Student: What are the two sequences?

Tutor: The target is the ribonuclease P protein component from a candidate-phyla bacterium, possibly just one domain: MIAKKHRFYGQGGIRYINRKGSTVRGSLFTVRYVPNKRPASYRAAVVVSKKVTKSAPKRNRIRRRLYELMRTEMGARVLGYDIVIIVFSDKLATMPPQELKAHLSEVLAQVGATS

The starting design is a 79-residue helical minibinder: QEEEEEEDEEFAELLIDALIEETGADIADEEGFEELLEFFADILEDLRHQFSEKEYEEFADAFFERLQRYRERARRRRQ

Predicted complex (target, then binder):
Amino acid sequence: MIAKKHRFYGQGGIRYINRKGSTVRGSLFTVRYVPNKRPASYRAAVVVSKKVTKSAPKRNRIRRRLYELMRTEMGARVLGYDIVIIVFSDKLATMPPQELKAHLSEVLAQVGATS
Amino acid sequence: QEEEEEEDEEFAELLIDALIEETGADIADEEGFEELLEFFADILEDLRHQFSEKEYEEFADAFFERLQRYRERARRRRQ
């Protein structure tokens, strides 16, 4: 009781103390990022948990679509950063390509703005 | 070389923080930790397809080392 009370009413505080990087929140996914020391490169990880959808093919499709956009079009916007894209909507699996691109572009444009 | 290792650790921390924050899992709790491991397995499999074998091995080493530190810290605060 005492340890839990003192330790975990600061649960946000624990996360606050341990948090690295910055966050941009979008409507269908969030991006967290940290600067790297390679101004001509980036790294990206895409997270789609089972609570987004139980369908593994759908989760793979979301990841593939986002990684492809990063590789071909959007990576240049995040050079100098390592990023994590956290998905919370399965709409990204079937959304028209232009709409997906617009969502990703809008969020990535904010990377680095709050540093 | 030391800068690359630091970058891998920072990227690993970013990933771990994001997953704990988004899932709400208690990494000190055995069930919470197992839930996080399932998420991490999916992510690491994706990274295996993006990195060279050497890059992946170095990142995975940094990732699991960092994850253990997170868990040890969380368990100490729980005690």

Student: Where does it sit?

Tutor: Its first two helices cover a strand surface that includes the target's Val34, Val47, Val84 and Ile86, bordered by basic residues such as Lys20, Arg43 and Arg63. All structures and binding changes here are computed, and none is confirmed by measurement.

Student: A quick check on the binder substitutions p.Leu14Phe and p.Phe39Ala: gain, loss or wash?

Tutor: A predicted loss. In helix 1, Phe14 touches the same target residues as leucine, from Arg32 to Val34 plus Ile83 and Val84. In helix 2, Ala39 gives up the contact with target Ser49. The binder shifts and loses a salt bridge to target Lys20. Either substitution could be responsible.

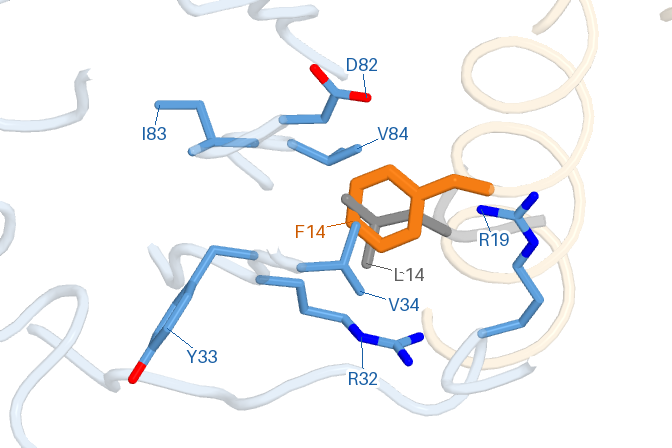
Binder p.Leu14Phe near target Arg32, Tyr33, Val34 and Val84, with the old side chain gray, the new one orange and target residues blue. Throughout, dashed lines are the polar contacts of just the one model drawn; only those that persist from model to model count as bonds in the text.

Student: If we make p.Asp17Glu and p.Glu22Trp, do we lose affinity?

Tutor: Yes, predicted affinity falls sharply, and no reliable binding arrangement emerges. In helix 1, Asp17 hydrogen-bonds to the backbone of target Lys20, and Glu22 pairs with target Arg25. Tryptophan removes that charge and may be too bulky, but its effect isn't isolated.

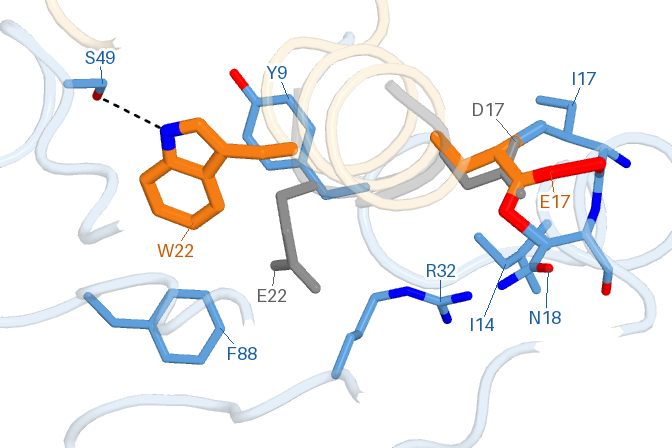
Binder p.Glu22Trp and p.Asp17Glu near target Asn18, Arg32 and Ser49.

Student: Should I prioritize p.Glu22Ala with p.Ile43Thr?

Tutor: No particular reason; predicted binding is about the same. Ala22 loses the bridge to target Arg25, and Thr43 in helix 2 loses isoleucine's packing against target Val47. New contacts, including binder Ala18 against target Val84, may compensate. We keep the starting design.

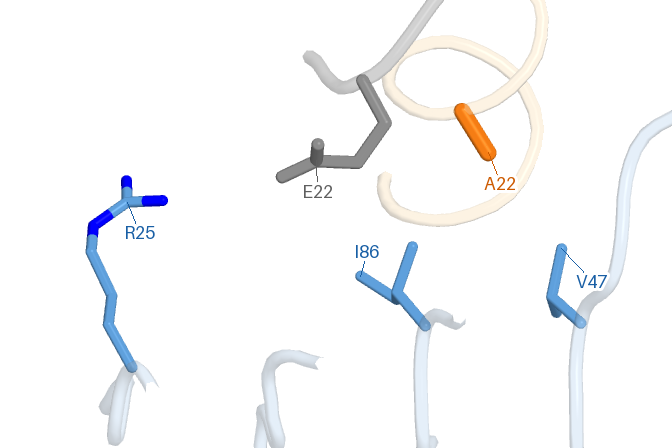
Binder p.Glu22Ala near target Arg25, Val47 and Ile86.

Student: Is p.Asp8Phe with p.Glu34Ala a gain, a loss or a wash?

Tutor: A predicted gain, making this the working design. Position 8 in helix 1 trades a salt bridge with target Arg43 for a light touch, while binder Glu55 picks up a bridge to that arginine. Position 34 in helix 2 has no lasting target contact either way. These contacts don't clearly explain the gain.

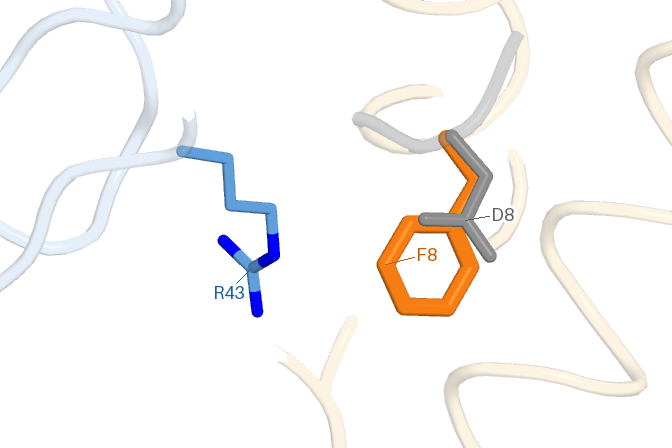
Binder p.Asp8Phe beside target Arg43.

Student: Do p.Leu15Pro and p.Ala18Val cost us affinity?

Tutor: Yes, a great deal in the prediction, which finds no dependable pose. Binder Leu15 normally rests on target Val84, and Ala18 on target Ile86. Proline lacks the backbone hydrogen a helix needs, and branched valine may crowd a tight spot, so both are suspects.

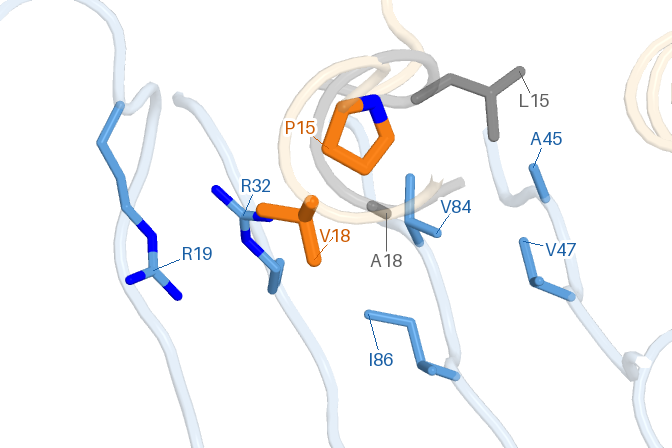
Binder p.Leu15Pro and p.Ala18Val, overlaid on the earlier pose, near target Val47, Val84 and Ile86.

Student: Would you prioritize p.Leu14Tyr with p.Asp17Glu?

Tutor: No; predicted binding drops steeply, and the placement is uncertain. Tyrosine brings a large ring and a hydroxyl to where leucine fits against target Val34 and Val84. Asp17 only grazes target Arg19 and Arg32 by now, but Glu17 also features in the second round's drop, so I can't blame tyrosine alone.

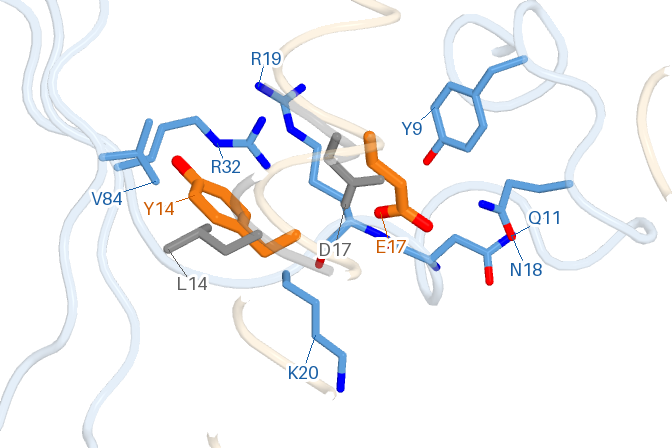
Binder p.Leu14Tyr and p.Asp17Glu, overlaid on the earlier pose, near target Arg19, Lys20, Arg32 and Val84.

Student: Gain, loss or wash for p.Glu7Tyr and p.Asp46Met?

Tutor: A modelled loss, with a shifted pose. Early in helix 1, Tyr7 extends its contacts beyond target Asn36 to Arg7, Pro35 and Lys37. In helix 2, Met46 keeps touching target Tyr67 but cannot form aspartate's salt bridge with target Arg63. Removing two acids beside a basic surface may outweigh the extra packing.

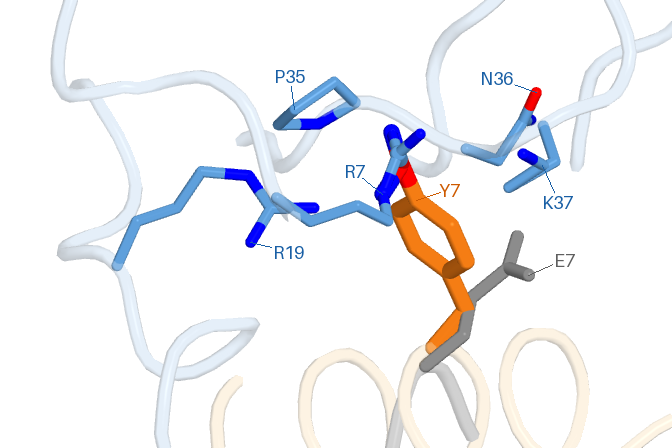
Binder p.Glu7Tyr near target Pro35, Asn36 and Lys37, with the old binder overlaid on the new pose.

Student: If we make p.Glu22Ala and p.Phe39Glu, do we lose affinity?

Tutor: No, we are predicted to gain it, and both join the working design. Ala22 sheds glutamate's packing but has a backbone hydrogen bond to target Ser49. Glu39 replaces a ring resting on that serine with an acid lying loosely near target Lys50 and Arg63. Binder Glu4 also gains a bridge to target Arg38. Better charge matching is plausible, though neither substitution is tested alone.

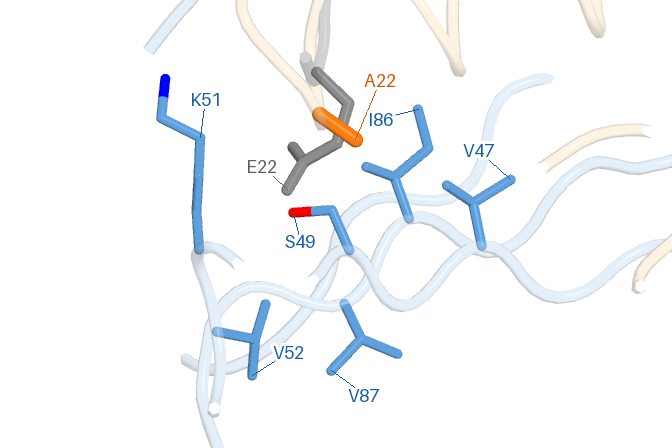
Binder p.Glu22Ala near target Val47, Ser49, Lys51 and Ile86.

Student: Should p.Leu15Tyr with p.Glu39Val be a priority?

Tutor: No; predicted binding is far weaker, with no trustworthy pose. Tyrosine may be too large for leucine's place against target Val84, and valine removes the new acid near target Lys50 and Arg63.

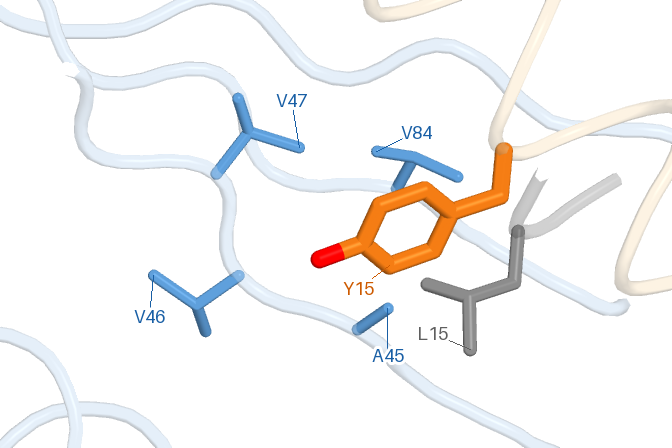
Binder p.Leu15Tyr near target Ala45, Val46, Val47 and Val84.

Student: And p.Glu7Asp with p.Leu15Tyr: gain, loss or wash?

Tutor: A large predicted loss. Asp7 retains a bridge to target Arg38 but no longer rests on Asn36. Tyr15 reaches target Ala45 and Val47 as well as Val84, while binder Leu47 loses its contact with that alanine and binder Glu4 its bridge. The ring may be displacing its neighbor.

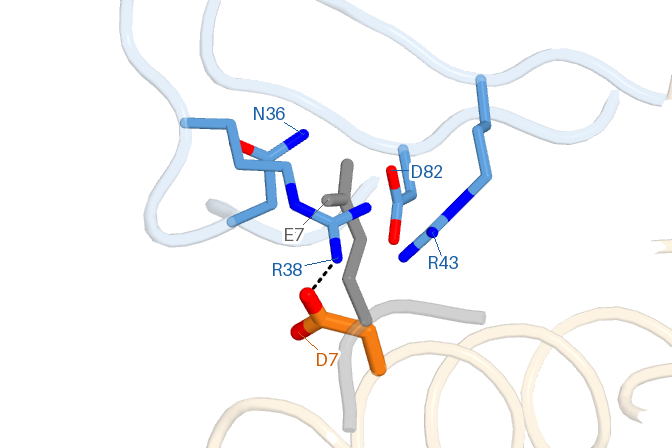
Binder p.Glu7Asp near target Asn36, Arg38 and Arg43.

Student: Do we lose affinity with p.Glu3Asp and p.Leu15Tyr?

Tutor: Yes, heavily, as predicted, and the pose is unresolved. Binder Glu3 merely brushes target Lys37, so shortening it seems minor. Tyr15 now accompanies steep drops with three different partners, which suggests that the space beside target Val84 suits leucine much better.

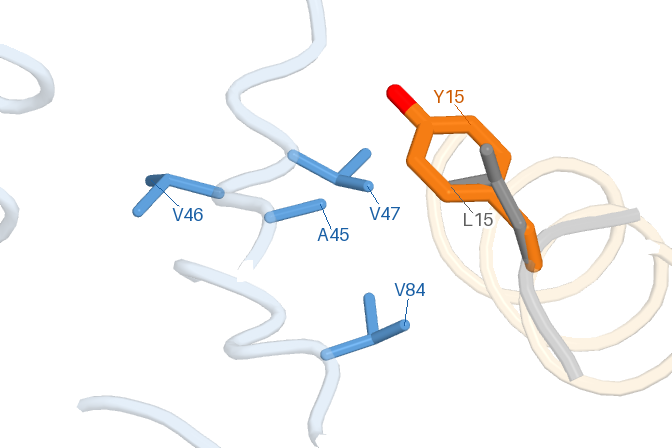
Binder p.Leu15Tyr beside target Ala45, Val47 and Val84.

Student: Should I prioritize p.Asp42Glu with p.Leu47Met?

Tutor: Yes; predicted binding rises, and both enter the working design. In helix 2, Asp42 hardly reaches target Arg63, whereas glutamate, one carbon longer, forms a salt bridge. Flexible Met47 keeps leucine's contact with target Ala45 and adds Ala44 and Tyr67. Extra reach may help at both positions.

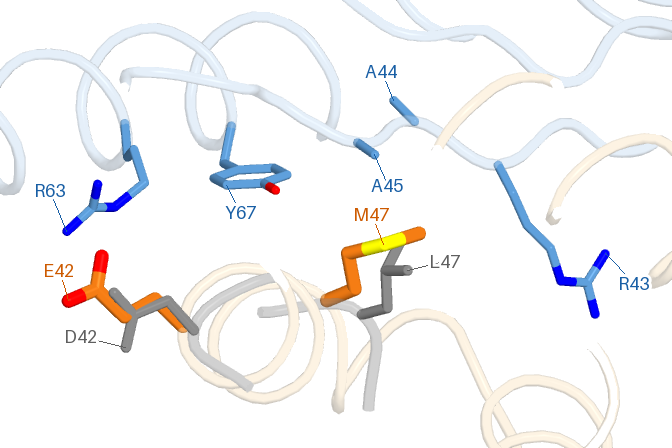
Binder p.Leu47Met and p.Asp42Glu near target Ala44, Ala45, Arg63 and Tyr67.

Student: A quick check on p.Phe11Ala and p.Leu14Met: gain, loss or wash?

Tutor: A computed loss. Phe11 in helix 1 lies against target Arg43, Asp82, Ile83 and Val84, and alanine leaves only faint contacts. Met14 spreads to Asp82 and Ile83, but the binder shifts and its Met47 leaves target Tyr67. Methionine probably can't make up for the missing ring.

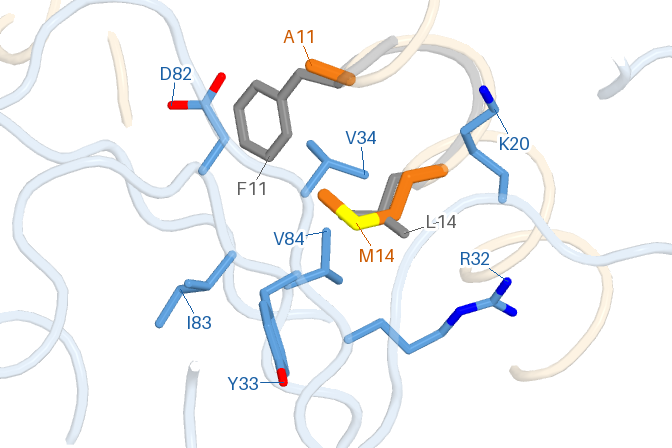
Binder p.Leu14Met and p.Phe11Ala near target Val34, Asp82, Ile83 and Val84.

Student: If we make p.Leu14Lys and p.Ala18Glu, does affinity fall?

Tutor: Yes, it is predicted to fall a long way, with no convincing placement. Both put charges where nonpolar side chains meet target Val34, Val84 and Ile86. Burying charge there is probably costly, and lysine would also face target Arg32.

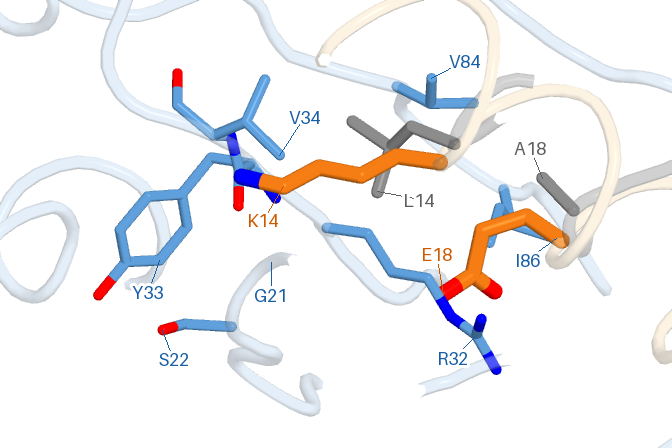
Binder p.Leu14Lys and p.Ala18Glu, overlaid on the earlier pose, near target Arg32, Val34, Val84 and Ile86.

Student: Is p.Glu4Gln with p.Glu21Ser worth prioritizing?

Tutor: Not especially; predicted binding hardly changes, so we keep the working design. In helix 1, position 4 loses what is now a faint contact with target Arg38, and position 21 has no persistent contact before or after. The pose shifts and the binder's Glu7 and Glu55 each lose a salt bridge, apparently at little net cost.

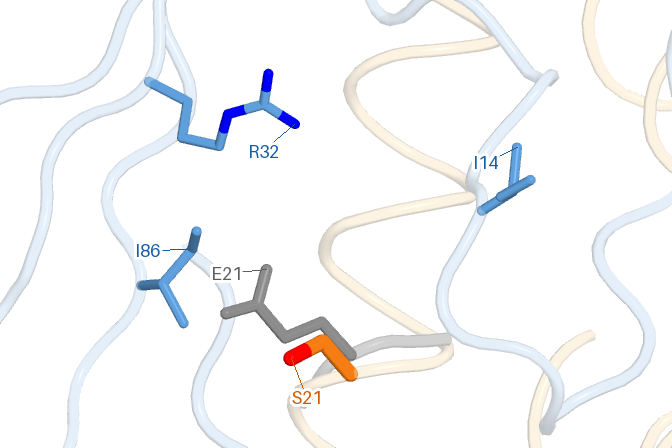
Binder p.Glu21Ser near target Ile14, Arg32 and Ile86.

Student: Gain, loss or wash for p.Glu4Asp and p.Phe11Gln?

Tutor: A large predicted loss. Gln11 hydrogen-bonds to target Asp82 but gives up the ring's packing, and the binder shifts. Asp4 loses its slight touch on target Arg38. Since the previous round tolerates losing that touch, the missing phenylalanine is the likelier cause.

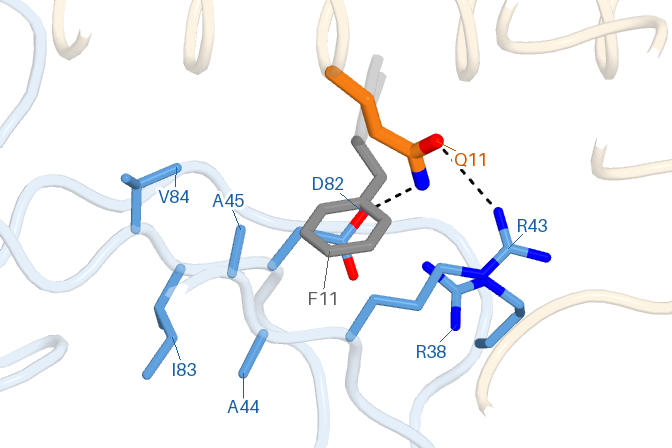
Binder p.Phe11Gln near target Arg43, Asp82, Ile83 and Val84.

Student: Do we lose affinity with p.Asp17Gln and p.Arg73Tyr?

Tutor: No, predicted affinity is about level, and neither is carried forward. Gln17, like aspartate, only skims target Asn18 and Arg32, now also Ile17. Tyr73 in helix 3 just brushes target Gly13, where arginine has no lasting contact. Both appear peripheral.

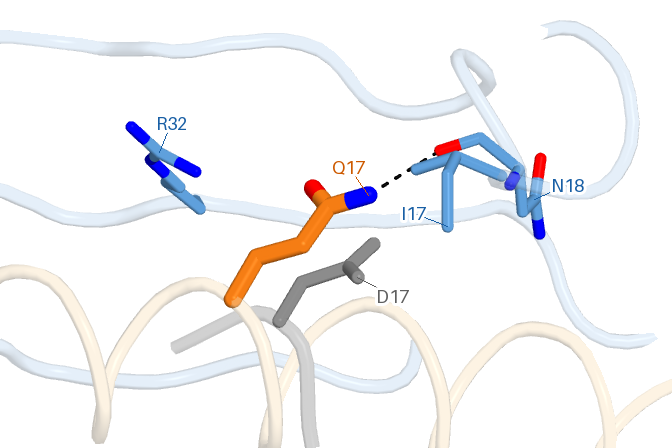
Binder p.Asp17Gln near target Ile17, Asn18 and Arg32.

Student: Which design comes out best overall?

Tutor: The one from round twelve, carrying p.Asp8Phe, p.Glu22Ala, p.Glu34Ala, p.Phe39Glu, p.Asp42Glu and p.Leu47Met. It is predicted to bind far better than the start, with a confidently modelled interface. Its sequence is: QEEEEEEFEEFAELLIDALIEATGADIADEEGFAELLEEFAEILEDMRHQFSEKEYEEFADAFFERLQRYRERARRRRQ

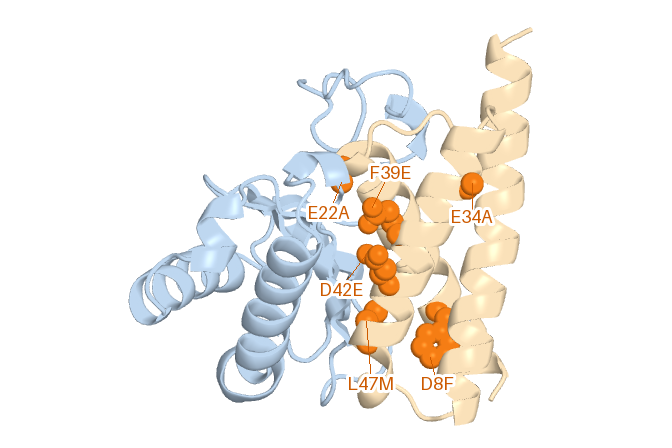
The final complex, with the target pale blue, the binder pale orange and side chains that differ from the start as orange spheres.

Student: So what does this target want from a binder?

Tutor: The predictions favor a fitted nonpolar core with acids around it. On helix 1, that means Phe11, Leu14, Leu15, small Ala18 and Leu19 over the target's Val34, Val47, Val84 and Ile86. On helix 2, they favor Met47 reaching target Ala44, Ala45 and Tyr67, with Glu42 and Asp46 pairing with target Arg63. Binder Glu7, Glu10 and Glu55 meet other basic residues at the rim, and the favored design has alanine at 22 and an acid at 39.

Because substitutions come in pairs, individual preferences are inferences. Still, the predictions argue against losing the ring at 11, putting aromatics at 14 or 15, placing proline within helix 1, or burying charge at 14 and 18. Peripheral binder positions such as 4, 21 and 73 look more forgiving.